The target is a YcfA family protein from the candidate phyla of bacteria. Its site consists mainly of strands, together with a short loop and part of a helix. All structures and binding outcomes here are computed predictions, and none comes from an assay.

Target sequence: MPKIPTLKSREVEHILERAGFVFIRQKGSHRMYIQGMRAVVLPWHTKDLRKGTLSNIIARSGLSVEEFLNLR

Starting antibody Fv: VH: EVQLVQSGAEVKKPGESLKISCKGSGYDSDHLYIGWVRQMPGKGLEWMGVILLWNSFTRYSPSFQGQVTISADKSISTAYLQWSSLKASDTAMYYCARIDFELDDEGYAVLMDVWGKGTTVTVSS VL: QSVLTQPPSASGTPGQRVTISCSGSSSNFGSYNFYWYQQLPGTAPKLFIYRADKRPSGVPDRFSGSKSGTSASLAISGLRSEDEADYYCAAEDYSRNTYVFGTGTKVTVL

Modelled complex:
């Protein structure tokens, strides 16, 4: 499995949008993105996302780590 | 106020093409998500796929990939279900449903809370 | 891959409690959000339960849902003649990016 780099919320949002996810709503510090029948909840702040959080987002996007990072 | 109006019943022969429609009304947003559901006579519900009208991005159920075309015209808030060559086994009721989303402190849900009345398609020789 | 299996039928007399099971073959990818739909004869389905145990506005509170692992249950308490319908569970199949309906249960009021 390729190593997961450090990414911020705006970088992840860009990747999700390029993967066809659409922003639906924000509640508190969390944004919801939808593609087909998949949903990803993205913490919205300026700090680096924790590795575990980012790993879960990638898994929920349905992309491999390589596919996800190629959409940067 | 949100409604989905489906096109009328169709009687066709095998090999003919067909395009049925699902028009949304009462929406304030371009984020109209429409799903299609088949119900063969006397059978259960089958998920066919979904389309986001805004960008026409589609996701088919694996069972229906390559069997039917889902498309949209966002300028008239309409989704379509289309066959290039009908088979007798396409005889069914076809429903469309609006997909909405809920996000709260407990999580999210994908909601099909508005349904069309259905379009009956009969394919016989 | 995901299959949601329901008993083909269930029955009760007015006032009784009827339960319907929904058993899924799970994926290791994400958790199931279970849904229940009522379909009265000749009509489109109607959403009755979402996220396993939540009711949309307008659905009577005698309808309740629950979840355990990859399985869900719908309970109808105080059964009424108007509850005679087909009931379908449903869930997202997250790994295949799709949605799945259960096999359906016909509820008969005796």
């Amino acid at each position: 499995m390729p190593k997961i780099p450090t990414l911020k919320s705006r970088e992840v949002e860009h990747i999700l949008e390029r993967a066809g996810f659409v922003f639906i709503r924000q509640k508190g510090s969390h944004r919801m993105y939808i593609q087909g029948m998949r949903a990803v909840v993205l913490p919205w702040h300026t700090k680096d996302l924790r590795k575990g959080t980012l790993s879960n987002i990638i898994a929920r996007s349905g992309l491999s780590v390589e596919e996800f990072l190629n959409l940067r | 106020e949100v409604q989905l109006v489906q096109s009328g019943a169709e009687v066709k022969k095998p090999g003919e093409s067909l395009k049925i429609s699902c028009k949304g009304s009462g929406y304030d947003s371009d984020h109209l998500y429409i799903g299609w559901v088949r119900q063969m006579p006397g059978k259960g519900l089958e998920w066919m796929g979904v389309i986001l009208l805004w960008n026409s991005f589609t996701r088919y159920s694996p069972s229906f990939q390559g069997q039917v075309t889902i498309s949209a015209d966002k300028s008239i808030s309409t989704a379509y279900l289309q066959w290039s060559s009908l088979k007798a086994s396409d005889t069914a009721m076809y429903y469309c449903a609006r997909i909405d989303f809920e996000l709260d402190d407990e999580g999210y849900a994908v909601l099909m809370d508005v349904w069309g009345k259905g379009t009956t398609v009969t394919v016989s020789s | 891959q995901s299959v949601l299996t329901q008993p083909p039928s269930a029955s009760g007399t007015p006032g009784q409690r009827v339960t319907i099971s929904c058993s899924g073959s799970s994926s290791n990818f994400g958790s199931y959000n279970f849904y229940w739909y009522q379909q009265l004869p000749g009509t489109a389905p109607k959403l009755f339960i979402y996220r396993a145990d939540k009711r949309p506005s307008g659905v009577p509170d005698r309808f309740s849902g629950s979840k355990s692992g990859t399985s869900a249950s719908l309970a109808i308490s105080g059964l009424r003649s108007e509850d005679e319908a087909d009931y379908y569970c449903a869930a997202e199949d997250y790994s295949r990016n799709t949605y799945v309906f259960g096999t359906g249960t016909k509820v008969t009021v005796l």

Numbering is sequential along each chain. Binder residues are labelled heavy-chain or light-chain, and all others belong to the target. The starting design is the first running best, and mutations are carried forward only where stated.

## Variant 1

This variant has valine in place of heavy-chain Phe101, tryptophan in place of light-chain Asn97 and valine in place of light-chain Thr98. The CDR-H3 phenylalanine rests on Ile24, Met32 and Ile34. In CDR-L3, the asparagine hydrogen-bonds to Gln35 and the backbone of Met37 and Arg38, while the threonine grazes Met37.

The predicted outcome for binding is a decline. Heavy-chain Val101 contacts Met32 and Ala39, and the tryptophan lies against Phe21, Gln35 and Arg38. This packing probably fails to replace the lost hydrogen bonds.

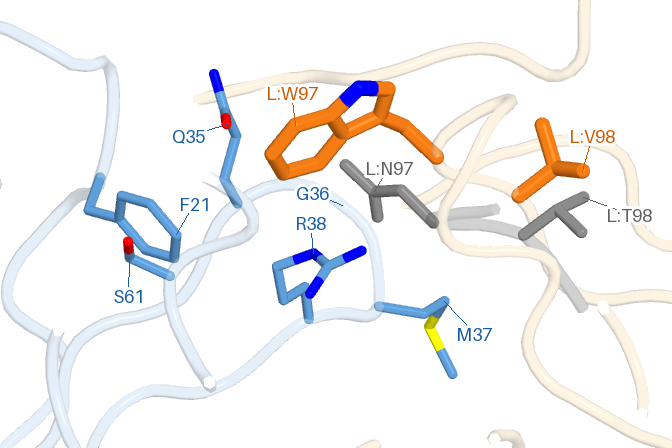
Tryptophan and valine in place of light-chain Asn97 and Thr98 near Gln35, Met37 and Arg38, with old side chains gray, new ones orange and target residues blue. Only one of the repeated predictions is pictured each time, with dashes for its possible hydrogen bonds; the description keeps to bonds found in a majority of the models.

## Variant 2

Arginine in place of light-chain Asn97 and isoleucine in place of light-chain Thr98 alter the same pair facing Gln35, Met37 and Arg38. The predicted effect on binding is strongly negative. No reliable pose emerges, although repulsion between the new arginine and Arg38 is a plausible contributor.

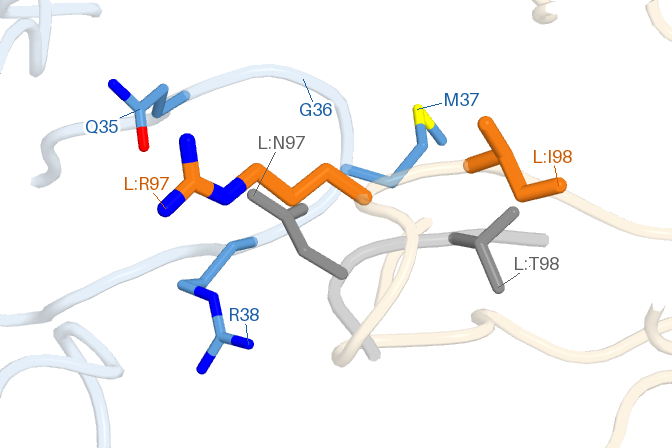
Arginine and isoleucine in place of light-chain Asn97 and Thr98, beside Gln35 through Arg38.

## Variant 3

Histidine in place of heavy-chain Phe101 changes the ring covering Ile24, Met32 and Ile34, and aspartate in place of light-chain Asn97 changes the hydrogen-bonding amide. Against the running best, the variant is predicted to bind far more weakly. The histidine loses Ile24, and the aspartate keeps only packing against Arg38, probably because its side chain cannot donate hydrogen bonds.

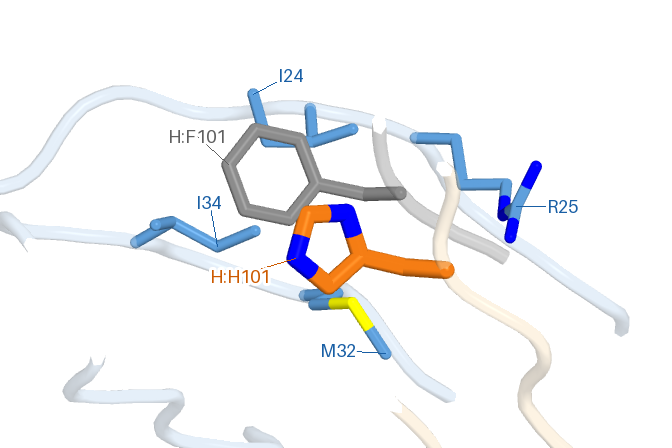
Histidine in place of heavy-chain Phe101, with Ile24, Met32 and Ile34.

## Variant 4

The mutations are arginine in place of heavy-chain Tyr33, threonine in place of heavy-chain Asp105 and serine in place of light-chain Arg96. The CDR-H1 tyrosine contacts Ile34 and hydrogen-bonds to the Gly36 backbone, whereas the other two residues hardly engage the target.

Binding is expected to stay about level with the running best. Heavy-chain Arg33 reproduces the tyrosine's contacts, suggesting that its long stem and donor tip can do the same job.

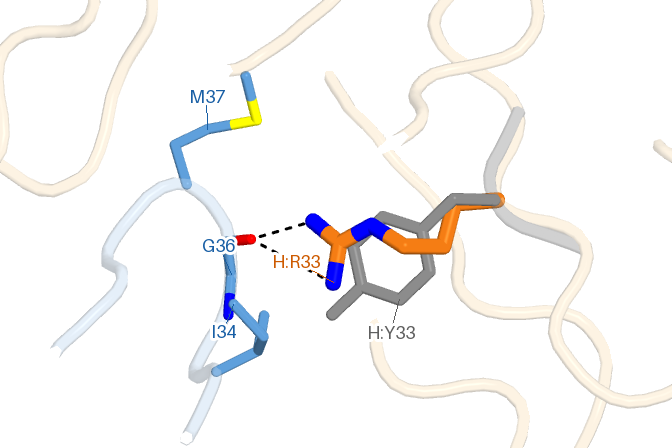
Arginine in place of heavy-chain Tyr33 near Ile34 and Gly36, with the old binder overlaid on the new pose.

## Variant 5

Leucine in place of light-chain Asn97 puts a similarly sized nonpolar group where the amide bonds to Gln35, Met37 and Arg38. The computed outcome is a decline in binding. Leucine still lies against Arg38, but those hydrogen bonds vanish, as does the backbone bond from light-chain Ser95 to Arg38. This lone mutation suggests that filling the space is not enough.

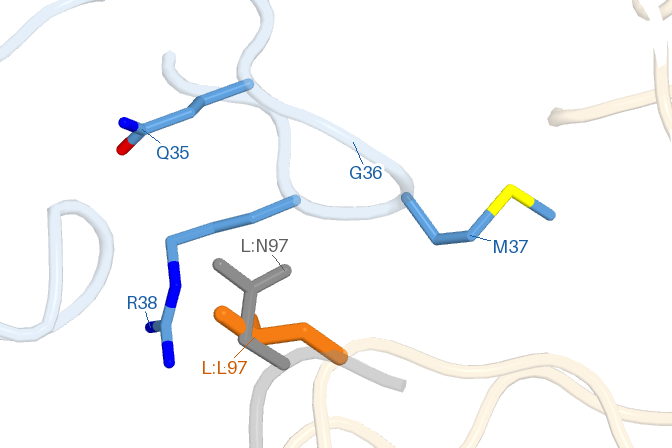
Leucine in place of light-chain Asn97, beside Gln35 through Arg38.

## Variant 6

This variant combines leucine in place of heavy-chain Phe101, aspartate in place of heavy-chain Met112 and glycine in place of light-chain Tyr94. The phenylalanine covers the patch around Met32, the methionine skims Met37, and the tyrosine leans on Arg38 and Arg60.

The modelled effect on binding is strongly negative. Without a dependable pose the cause is uncertain, but removing aromatic rings and adding charge near Met37 could both contribute.

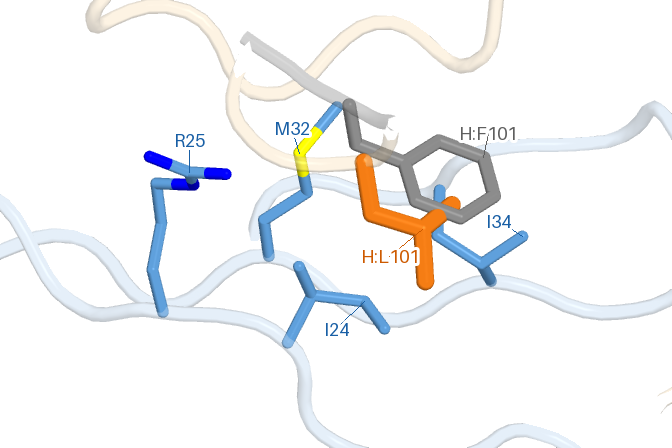
Leucine in place of heavy-chain Phe101, overlaid on the earlier pose near Ile24, Met32 and Ile34.

## Variant 7

Isoleucine in place of light-chain Thr98 alters a residue that only brushes Met37. The variant is predicted to bind more tightly than the running best, and the mutation is carried forward.

The isoleucine remains peripheral, but heavy-chain His31 now reaches Ile24 and heavy-chain Tyr108 reaches Val41, so the benefit may be indirect. The result also points to the arginine as the liability in variant 2.

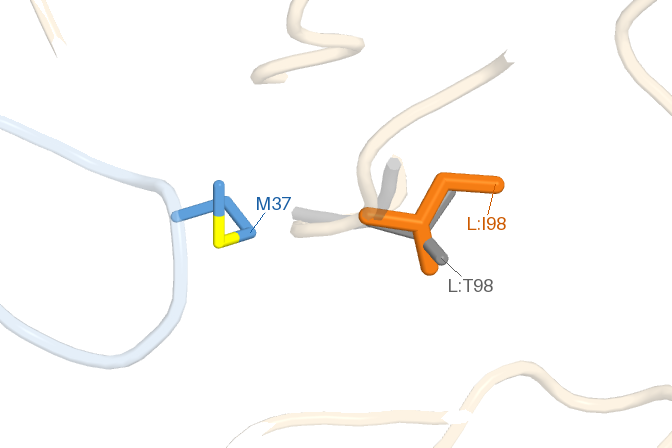
Isoleucine in place of light-chain Thr98, next to Met37.

## Variant 8

The mutations are tryptophan in place of heavy-chain Leu103, leucine in place of heavy-chain Tyr108 and aspartate in place of light-chain Tyr94. Both original heavy-chain residues contact Met32 and Val41, and both tyrosines touch Arg60.

Binding is expected to decrease relative to the running best. The tryptophan keeps most of the earlier packing, but heavy-chain Leu108 loses Met32 and a hydrogen bond to Arg60. The aspartate forms a salt bridge with Arg38, apparently too little to offset the lost aromatic contacts.

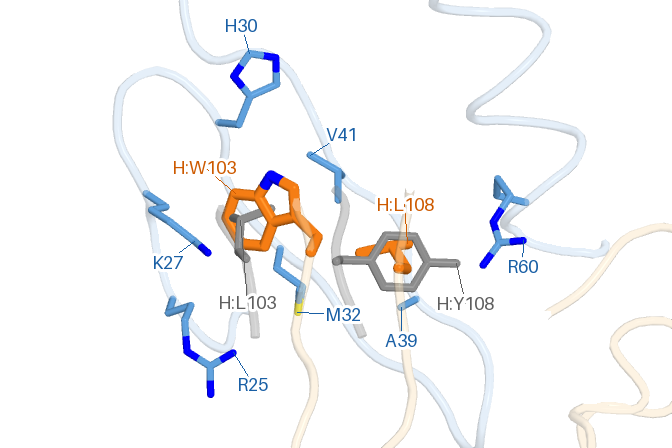
Tryptophan and leucine in place of heavy-chain Leu103 and Tyr108, with Met32, Val41 and Arg60.

## Variant 9

Glutamate in place of heavy-chain Phe101 and alanine in place of light-chain Asn97 change the partners of the Met32 patch and the Gln35 to Arg38 segment. The predicted outcome is a steep decline in binding. The pose shifts, leaving the glutamate scarcely touching Met32 and the alanine disengaged. Two anchors seem to be lost together.

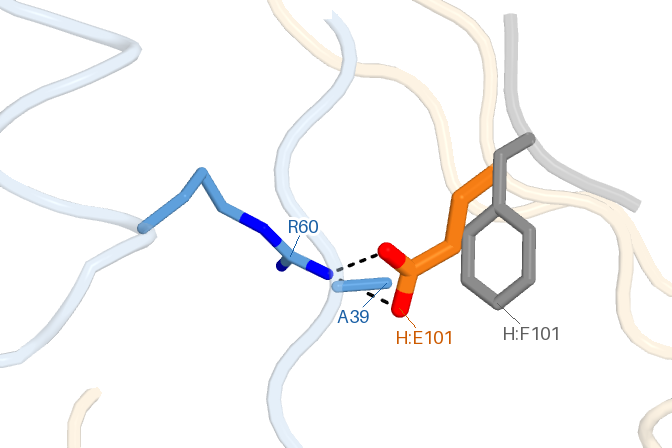
Glutamate in place of heavy-chain Phe101, with Ala39 and Arg60 drawn and the old binder overlaid on the new pose.

## Variant 10

This variant has glutamine in place of heavy-chain Ile99, glycine in place of heavy-chain Asp104 and histidine in place of light-chain Asn97. The isoleucine contacts Met37, the aspartate grazes Lys27, and the asparagine bonds to Gln35 and nearby backbone.

The computed effect on binding is strongly negative. No trustworthy pose is available, though added polarity beside Met37 and disrupted hydrogen bonding are possible causes.

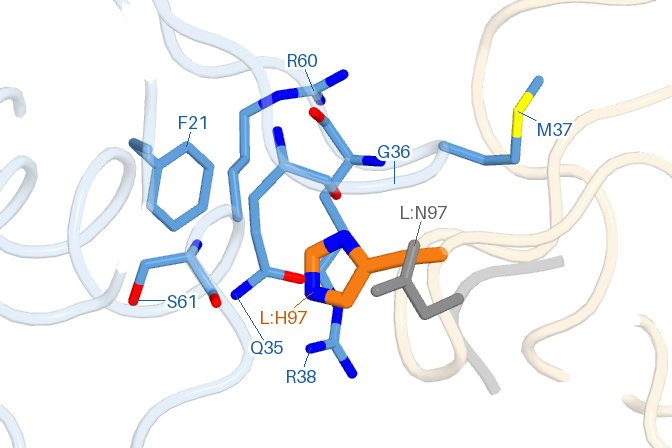
Histidine in place of light-chain Asn97, overlaid on the earlier pose beside Gln35 through Arg38.

## Variant 11

Isoleucine in place of heavy-chain Val50 enlarges a CDR-H2 contact with Met37, while glycine in place of light-chain Asn97 removes the amide bonded to that residue's backbone. The variant is predicted to bind far more weakly than the running best. The isoleucine touches Gly36 and Met37, but the glycine makes little contact, and heavy-chain Tyr33 loses its bond to Gly36. A looser hold on the target loop is the likely reason.

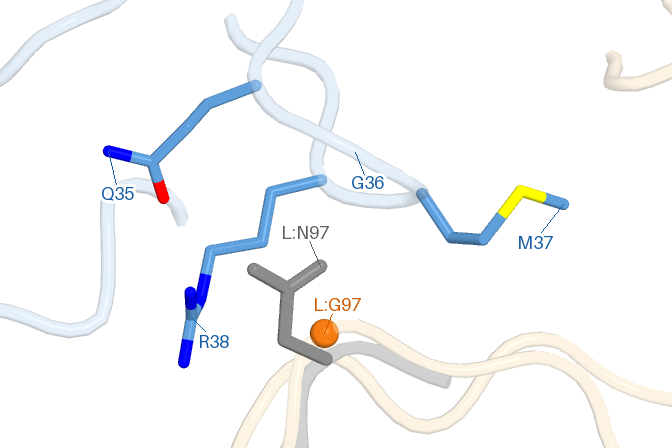
Glycine in place of light-chain Asn97, beside Gln35 through Arg38.

## Variant 12

Glutamate in place of heavy-chain Val50 introduces charge where valine meets Met37. Binding is expected to fall sharply relative to the running best. The complex has no reliable pose, plausibly because burying a carboxylate against methionine strips away water without supplying a polar partner.

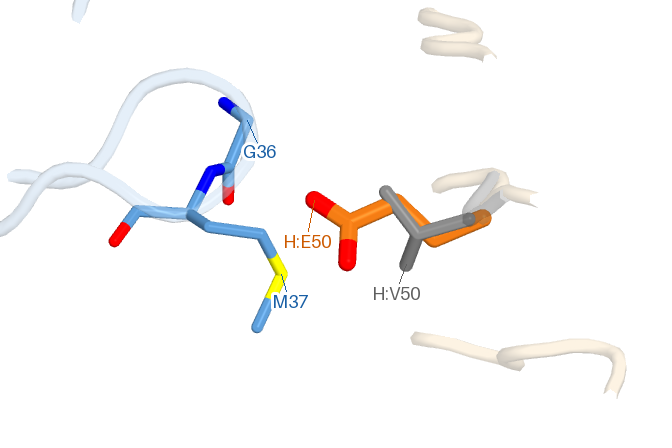
Glutamate in place of heavy-chain Val50, overlaid on the earlier pose near Gly36 and Met37.

## Variant 13

Valine in place of heavy-chain Ile99 and lysine in place of heavy-chain Phe101 alter contacts with Met37 and the Met32 patch, respectively. The modelled outcome is a large decline in binding. The valine hardly reaches Met37, and the lysine loses Ile24 while bonding to the backbone of Gly36 through Arg38. These bonds probably cannot repay the lost packing and the cost of burying a charge.

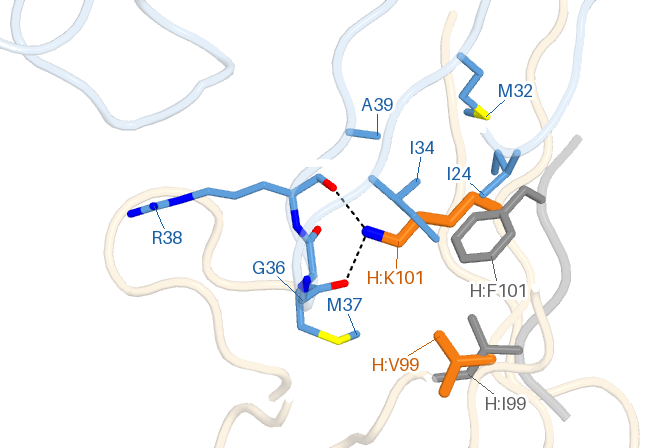
Lysine and valine in place of heavy-chain Phe101 and Ile99, with Ile24, Met32, Ile34 and Met37.

## Variant 14

Leucine in place of heavy-chain His31 and alanine in place of heavy-chain Phe101 accompany a reversion near Met37, threonine in place of light-chain Ile98. Both original rings touch Ile24, and the histidine also bonds to the Phe23 backbone.

The predicted effect on binding is probably negative. The leucine only grazes Phe23, while the alanine retains Ile24 and Met32 but loses Ile34. Either the reduced contact or the reversion could be responsible.

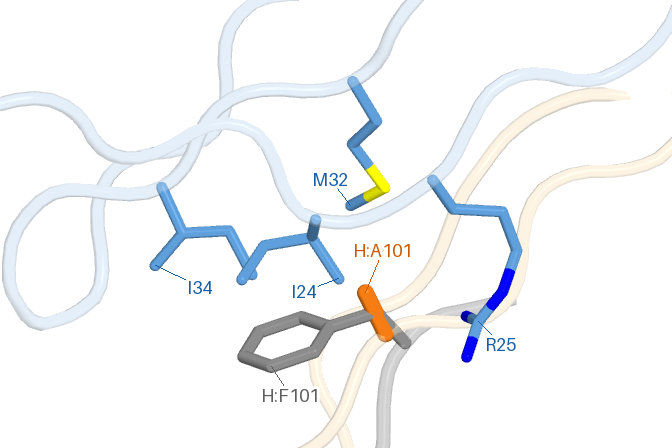
Alanine in place of heavy-chain Phe101, with Ile24, Met32 and Ile34.

## Variant 15

Arginine in place of heavy-chain Trp54 and tyrosine in place of heavy-chain Leu111 change CDR-H2 and CDR-H3 residues that lack persistent target contact. The variant is predicted to bind more tightly than the running best, and both mutations are kept. The arginine just brushes Val22 and the tyrosine stays off the target, so the contacts do not explain the gain.

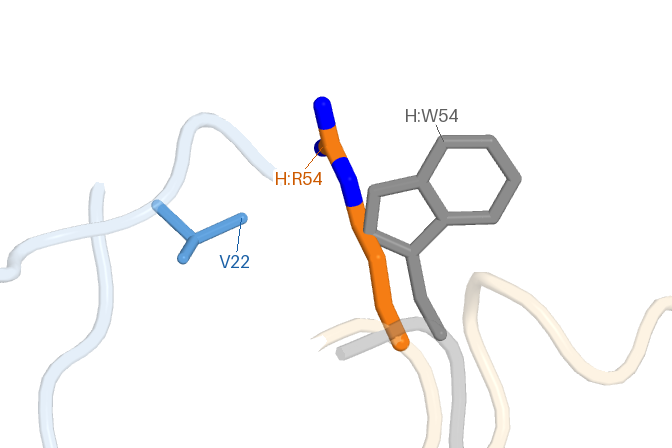
Arginine in place of heavy-chain Trp54, near Val22.

## Variant 16

The mutations are serine in place of heavy-chain His31, phenylalanine in place of heavy-chain Leu53 and isoleucine in place of light-chain Ser95. In the running best, only the last of these steadily engages the target, through a backbone hydrogen bond to Arg38.

Binding is expected to increase, and all three are carried forward. The isoleucine preserves that bond, and the other two still make no lasting contact. Heavy-chain Arg54 now bonds to the Phe23 backbone, perhaps because its altered neighbours reposition it.

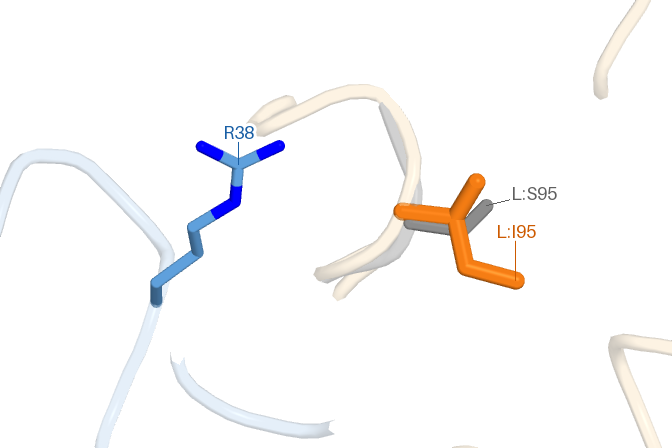
Isoleucine in place of light-chain Ser95, beside Arg38.

## Variant 17

This variant has glycine in place of heavy-chain Tyr33, leucine in place of heavy-chain Arg54 and glycine in place of light-chain Ser31. The tyrosine engages Ile34 and Gly36, the arginine Val22 and Phe23, and the serine's backbone Arg60.

The predicted outcome for binding is a decline. Light-chain Gly31 keeps its backbone bond, but heavy-chain Gly33 loses contact and the leucine retains only Val22. The salt bridge from heavy-chain Asp100 to Arg25 also disappears, and these losses together probably account for the result.

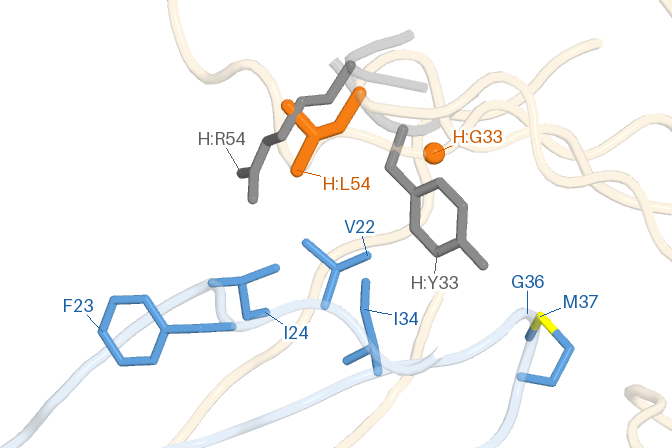
Leucine and glycine in place of heavy-chain Arg54 and Tyr33, with Val22, Phe23, Ile34 and Gly36.

## The best design and what the target favors

Variant 16 is the best overall, with a confidently modelled interface and far better predicted binding than the start. It carries heavy-chain Ser31, Phe53, Arg54 and Tyr111, and light-chain Ile95 and Ile98.

Final sequence: VH: EVQLVQSGAEVKKPGESLKISCKGSGYDSDSLYIGWVRQMPGKGLEWMGVILFRNSFTRYSPSFQGQVTISADKSISTAYLQWSSLKASDTAMYYCARIDFELDDEGYAVYMDVWGKGTTVTVSS VL: QSVLTQPPSASGTPGQRVTISCSGSSSNFGSYNFYWYQQLPGTAPKLFIYRADKRPSGVPDRFSGSKSGTSASLAISGLRSEDEADYYCAAEDYIRNIYVFGTGTKVTVL

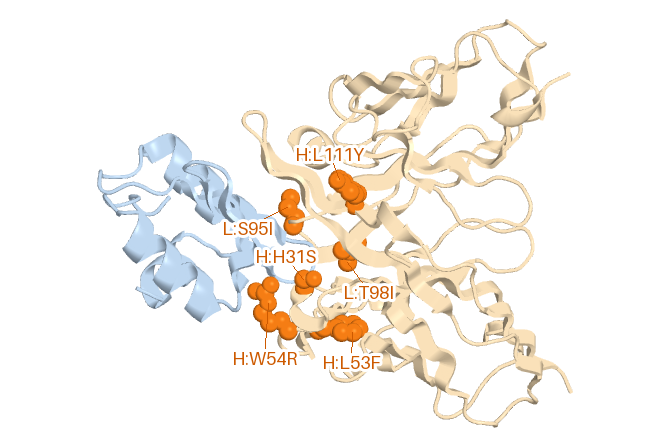
The final complex, with the target pale blue, the binder pale orange and side chains that differ from the start as orange spheres.

The predictions favor a small amide, light-chain Asn97, hydrogen-bonded to Gln35 and the backbone of Met37 and Arg38. Every variant replacing it fares worse, although only leucine is tested alone. The Met37 side chain appears to need nonpolar surroundings, supplied by heavy-chain Trp47 and Val50 and light-chain Tyr99.

Across the strands, the predictions favor large hydrophobic side chains, with heavy-chain Phe101, Leu103 and Tyr108 covering Ile24, Met32, Ile34 and Val41. Light-chain Tyr94 adds aromatic packing against Arg38 and Arg60, while long hydrogen-bond donors at heavy-chain positions 33 and 54 reach the target backbone. Evidence for these positions comes only from combined mutations.

The predicted gains arise at the margins of the interface, with its core preserved. The predictions argue against stripping aromatic contacts, replacing light-chain Asn97, or placing charge at heavy-chain positions 50 and 101.